Side-chain replacements in a minibinder against a betaproteobacterial N-acetyltransferase

An arginine in a loop of the target, an N-acetyltransferase from Betaproteobacteria, offers a binder a positive charge, a long side chain to pack against and a backbone open to hydrogen bonding. The rest of the site consists mostly of strands and loops that mix nonpolar and charged residues. The starting design is a helical minibinder of 66 residues. All structures and effects on binding described here come from computation, and none has been measured.

Target sequence: MDVDLRPQTLEAELESLYRQLQIPGGKLHGLPAMPTDFPGLVLRLREADGELYVYVEDRLRRRLAGYTVFNRLVEVGKAHDPLVRAPHSRYGAEYQRQGIASAVYEWALAAGWCLVSGARQSVGAHALWRSLARRHVLGYVSVRGKRLAWLGSEVAPRAQDDLQTRMVLLGRGWDLARFIAVAPPREAAA

Starting binder sequence: MEPKDLRTMKDVNKLGERIARESPDDAAMKALVAYLKRLEKSPDPKERRLGRRGPIYLMAKYDLDV

The binder's third helix supplies most of the starting interface, running from target Asp49 and Glu51, past Tyr53 and His88, to the loop arginine, Arg120. Its first helix rests on target Val74, and its tail reaches target Ser122 and Arg90. Each candidate is made from, and compared with, the best binder so far, called the working design.

The Ala31Ile+Arg52Asn+Asp63Leu candidate has a far lower predicted affinity than the starting design. Binder Asn52 gives up the salt bridge to target Asp49 for a hydrogen bond to target Lys27. Binder Leu63 still lies against target Gln121 and Ser122, but loses the aspartate's packing with Arg120 and its hydrogen bond to the Ser122 backbone. Binder position 31 stays out of steady contact, so the lost polar interactions are the likelier cause.

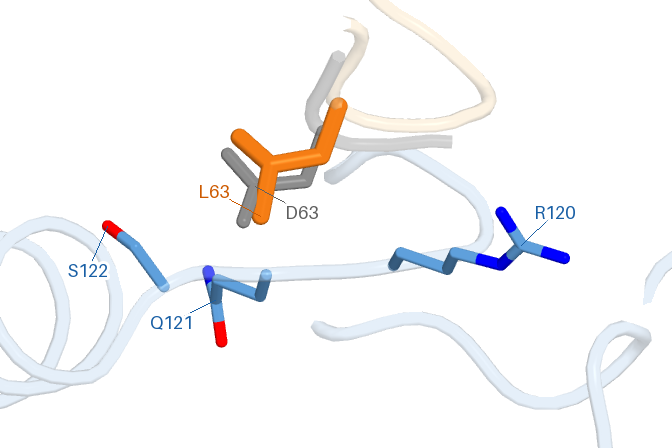
Asp63Leu beside target Arg120, Gln121 and Ser122, with the old side chain in gray, the new one in orange and target residues in blue. Here and below, any dashes link polar atoms that lie close in one sampled model; some don't hold up in repeat predictions, and the text doesn't count them.

With Ala34Val+Ile56Met+Tyr62Lys, the binder is predicted to rank far below the working design. Beforehand, binder Ile56 covers target Tyr53 and Val69, binder Tyr62 leans on target Arg120, and binder Ala34 only grazes the target. The candidate cannot be placed reliably, so its contacts are unknown and no single replacement can be blamed.

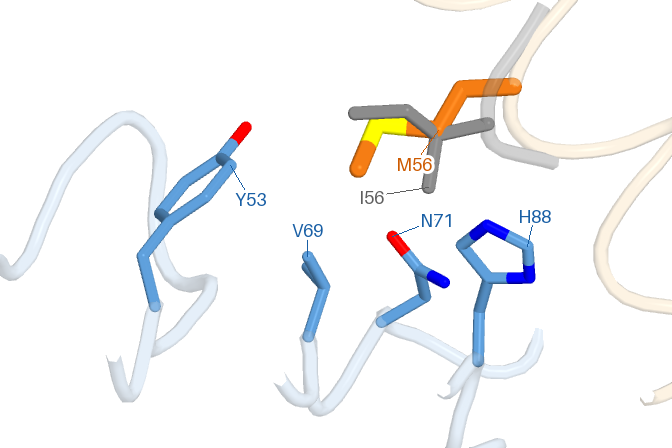
Ile56Met with target Tyr53, Val69, Asn71 and His88.

Candidate Ala31Ser is computed to be affinity-preserving. Neither alanine nor serine at this second-helix position makes a lasting contact with the target, so the added hydroxyl appears to have little to act on. The replacement is not kept.

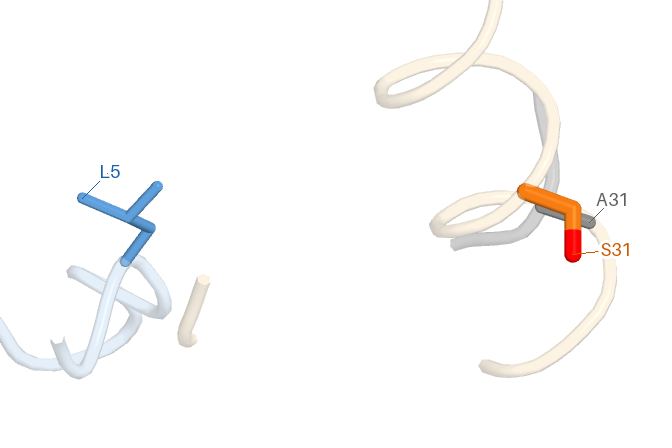
Ala31Ser with target Leu5.

The modelled affinity of Lys10Arg is about the same as that of the working design. In the first helix, the lysine brushes target Val74, whereas the arginine sits near the like charge of target Lys146, and binder Arg53 stops packing against target Asp49. The exchange conserves charge and finds no favorable partner, and the starting design stays in place.

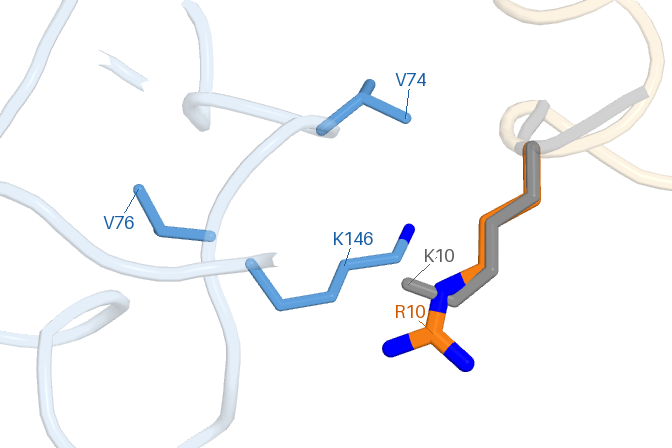
Lys10Arg with target Val74, Val76 and Lys146.

With Ala60Thr, the binder is expected to rank above the working design. The third-helix alanine touches only target His88. Threonine keeps that contact, packs against target Ala86 and forms a hydrogen bond to target Asn71. Its methyl and hydroxyl groups seem well matched to this partly polar strand surface. Ala60Thr is carried forward.

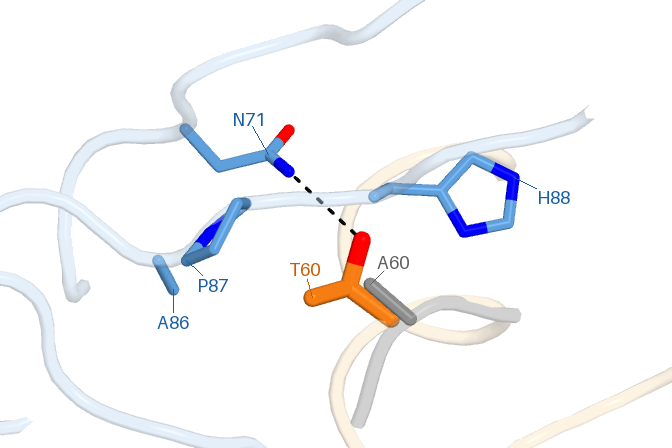
Ala60Thr with target Asn71, Ala86, Pro87 and His88.

Candidate Val66Glu is predicted to be affinity-lowering. The terminal valine bonds through its backbone to target Arg90, whereas the glutamate merely skims target Pro7, and the salt bridge from binder Asp65 to target Arg90 disappears too. Another acid in a tail that already carries Asp63 and Asp65 may unsettle its position.

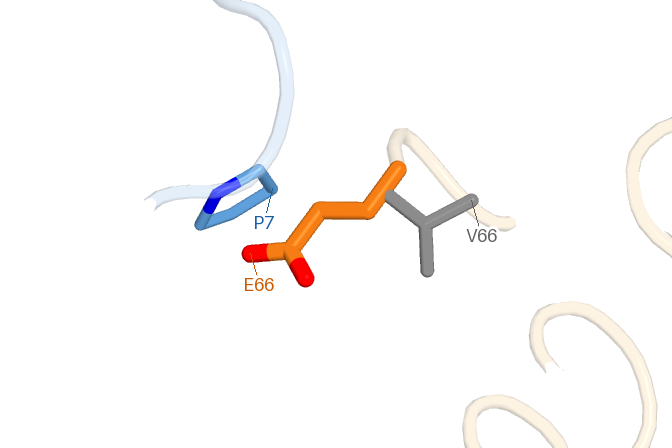
Val66Glu with target Pro7.

The computed affinity of Leu6Ala+Asn13Trp+Asp63Gly is higher than that of the working design. Binder Trp13 spreads over target Val74 and Glu75, where asparagine reached only Val74. Binder Gly63 relinquishes the aspartate's hold on target Arg120, Gln121 and Ser122, and binder position 6 has no steady contact either way. Elsewhere, binder Arg52 gains packing and a hydrogen bond with target Tyr53, and binder Glu17 no longer crowds the like charge of target Glu75, although binder Asp26 loses its salt bridge to target Arg120. The broad indole ring is a plausible contributor, but its effect is not isolated. All three replacements enter the working design.

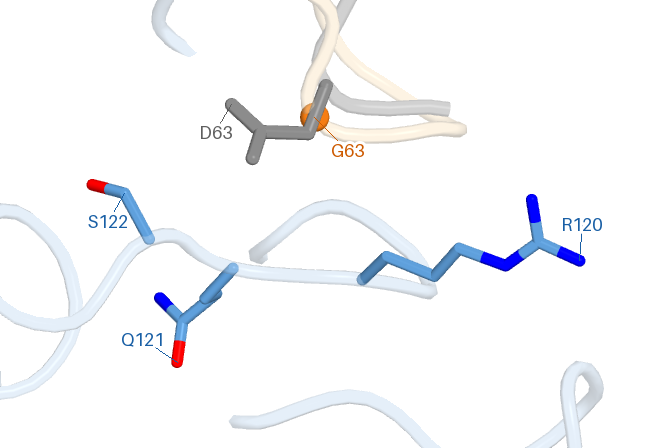
Asp63Gly with target Arg120, Gln121 and Ser122.

With Tyr62Glu, predicted binding falls far below that of the working design. The tyrosine, at the end of the third helix, lies against target Arg120, and without it no dependable binding arrangement emerges. Glutamate might seem a natural partner for arginine, but this candidate and the earlier one containing Tyr62Lys suggest that the position needs ring surface more than a charge of either sign.

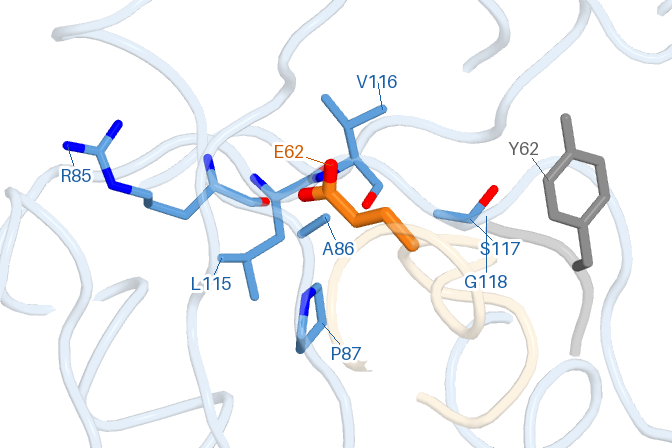
Tyr62Glu, laid onto the earlier design's pose, with target Arg85 to Pro87 and Leu115 to Gly118.

Candidate Tyr57Arg is modelled as strongly affinity-lowering. The third-helix tyrosine rests on target Val74 and Glu75 and hydrogen-bonds to the latter. Arginine still touches Val74, but pairs with target Glu51 and comes close to the positive target Arg72. The binder shifts, and its Met9 leaves target Val74. The new salt bridge apparently cannot stand in for a ring that combines packing with a hydrogen bond.

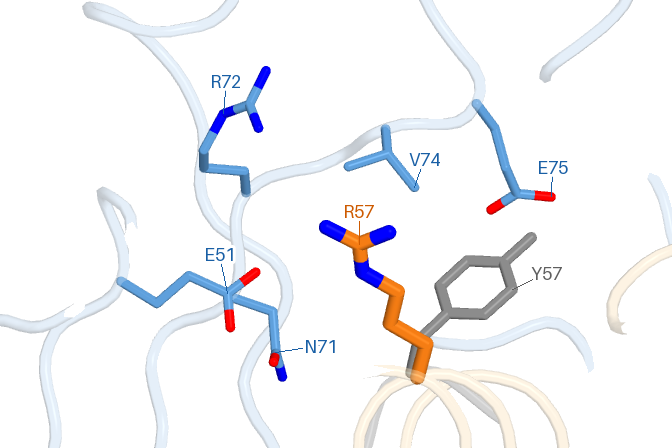
Tyr57Arg with target Glu51, Arg72, Val74 and Glu75.

The expected affinity of Arg38Lys roughly equals that of the working design. The second-helix arginine has no stable partner on the target, and lysine only just reaches target Leu5. Binder Ile56 loses its contact with target Tyr53 at no evident cost. This conservative, peripheral replacement is not adopted.

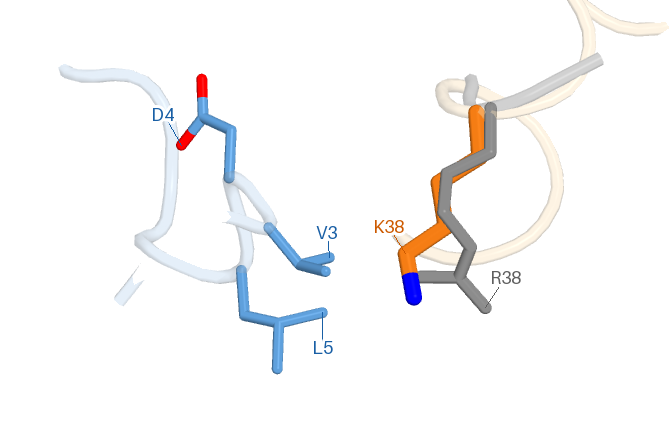
Arg38Lys with target Val3, Asp4 and Leu5.

With Arg53Gln, the binder is predicted to rank below the working design. Glutamine at this third-helix position still lies against target Glu51 but cannot form the arginine's salt bridge, and binder Met9 loses touch with target Val74. The ion pair seems to be worth more than relief from the nearby positive charge of target Arg72.

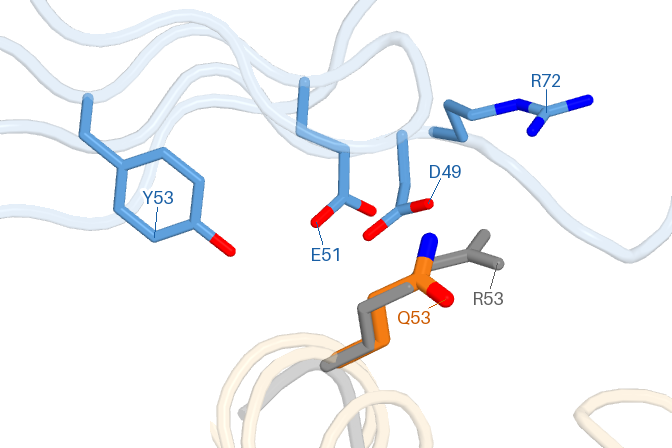
Arg53Gln with target Asp49, Glu51, Tyr53 and Arg72.

Candidate Met9Glu+Ala34Val+Ile56Tyr is computed to lower affinity sharply. Binder Glu9 abandons the methionine's nonpolar contact with target Val74, while binder Val34 meets target Leu5 and Pro7. Binder Tyr56 retains target Tyr53, Val69 and His88 but trades Asn71 for Tyr67, and binder Arg52 comes away from target Tyr53. A charge facing a valine and a bulky ring over the strands could both be costly, though neither is separated from Ala34Val.

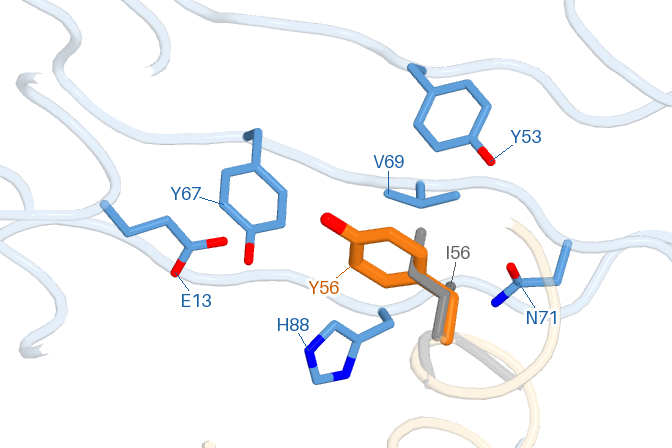
Ile56Tyr with target Tyr53, Tyr67, Val69, Asn71 and His88.

The predicted affinity of Ala31Arg+Tyr57Met+Lys61Val is lower than that of the working design. Binder Met57 makes only glancing contact with target Asn71 and Val74, without the tyrosine's hydrogen bond to target Glu75. Binder Val61 preserves the backbone hydrogen bonds to target Ala119 and Arg120 but loses the lysine's salt bridge, also to Glu75. Since binder Arg31 finds no steady partner, the loss probably centers on that acidic target residue.

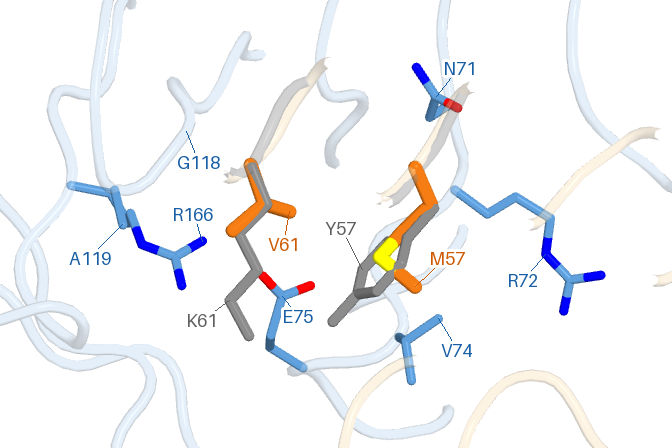
Lys61Val and Tyr57Met with target Asn71, Val74, Glu75, Ala119 and Arg166.

With Arg52Gln+Arg53Glu+Lys61Met, the binder is expected to rank far below the working design. The original third-helix residues form salt bridges to target Asp49, Glu51 and Glu75, respectively. The candidate has no trustworthy bound structure from which to read new contacts. Removing these positive charges, and reversing the one that faces Glu51, presumably spoils the match with the target's acids.

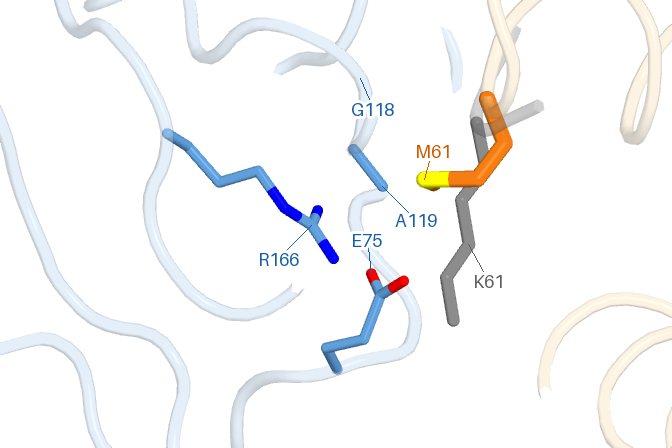
Lys61Met with target Glu75, Gly118, Ala119 and Arg166.

Candidate Arg52Val is modelled as affinity-lowering. Valine maintains packing with target Tyr53, but offers neither the hydrogen bond to that residue nor the salt bridge to target Asp49. These interactions appear to outweigh the arginine's closeness to target Arg46, a reading consistent with the candidates that carried asparagine or glutamine here.

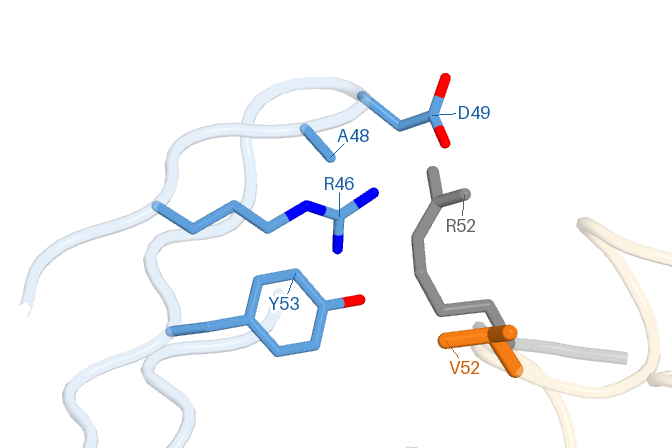
Arg52Val with target Arg46, Ala48, Asp49 and Tyr53.

Val66Glu, made this time on the current working design, has a higher computed affinity than that design. In place of the valine's backbone bond to target Arg90, glutamate nestles against target Ser122 and hydrogen-bonds to its side chain and backbone. Binder Gly63 gains a backbone hydrogen bond with target Arg120, and binder Asp65 packs against target Arg90. The same replacement was unfavorable while binder Asp63 occupied target Ser122, so Asp63Gly may have freed that site and loosened the tail, although Leu6Ala and Asn13Trp arrived with it. Val66Glu is carried forward.

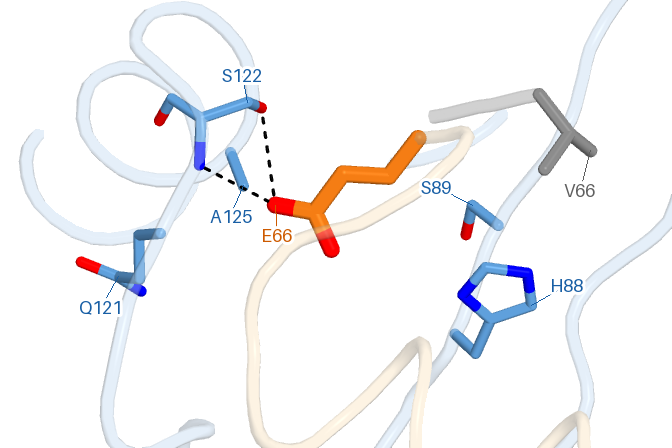
Val66Glu, with the earlier binder laid onto the candidate's pose, beside target His88, Ser89, Gln121, Ser122 and Ala125.

With Leu64Tyr, the binder is predicted to rank below the working design. Leucine at this tail position scarcely meets target His88, and tyrosine does little more with His88 and Arg90. Binder Asp65, however, loses its hold on target Arg90, and binder Glu66 exchanges its bond to the backbone of target Ser122 for one to target Ser89. The larger ring seems to rearrange the tail without adding firm contact of its own.

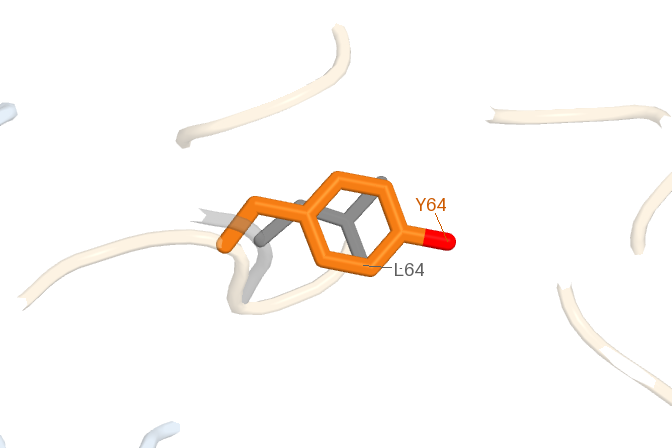
Close-up of Leu64Tyr, with no target residue near enough to be drawn.

The best design overall carries Leu6Ala+Asn13Trp+Ala60Thr+Asp63Gly+Val66Glu. It is predicted to bind far better than the starting design, and its interface is modelled with confidence.

Final binder sequence: MEPKDARTMKDVWKLGERIARESPDDAAMKALVAYLKRLEKSPDPKERRLGRRGPIYLMTKYGLDE

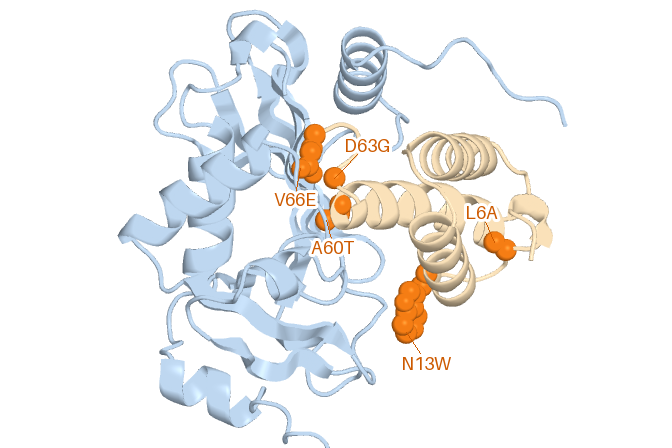
The whole final complex, with the target in pale blue, the binder in pale orange and the side chains that differ from the start as orange spheres.

Against this target, the predictions favor a third helix that presents long, positive side chains to the site's acids: binder Arg52 to target Asp49, binder Arg53 to target Glu51 and binder Lys61 to target Glu75. Over the target's strands they favor compact, branched residues, with binder Ile56 on target Tyr53 and Val69, and binder Thr60 adding a hydrogen bond to target Asn71. Aromatic and nonpolar side chains suit the loops, where binder Met9, Trp13 and Tyr57 gather around target Val74 and binder Tyr62 lies against target Arg120. In the tail, a terminal glutamate that reaches target Ser122 is favored in the design with glycine at binder position 63. The preferences at binder positions 9, 13, 56, 61 and 63 rest on combined replacements and are less certain.

The predictions disfavor exchanging binder Tyr57 or Tyr62 for a charged residue, stripping positive charge from the third helix, and placing tyrosine at binder position 64 or, more tentatively, 56. Conservative replacements at the peripheral binder positions 10, 31 and 38 are expected to make little difference.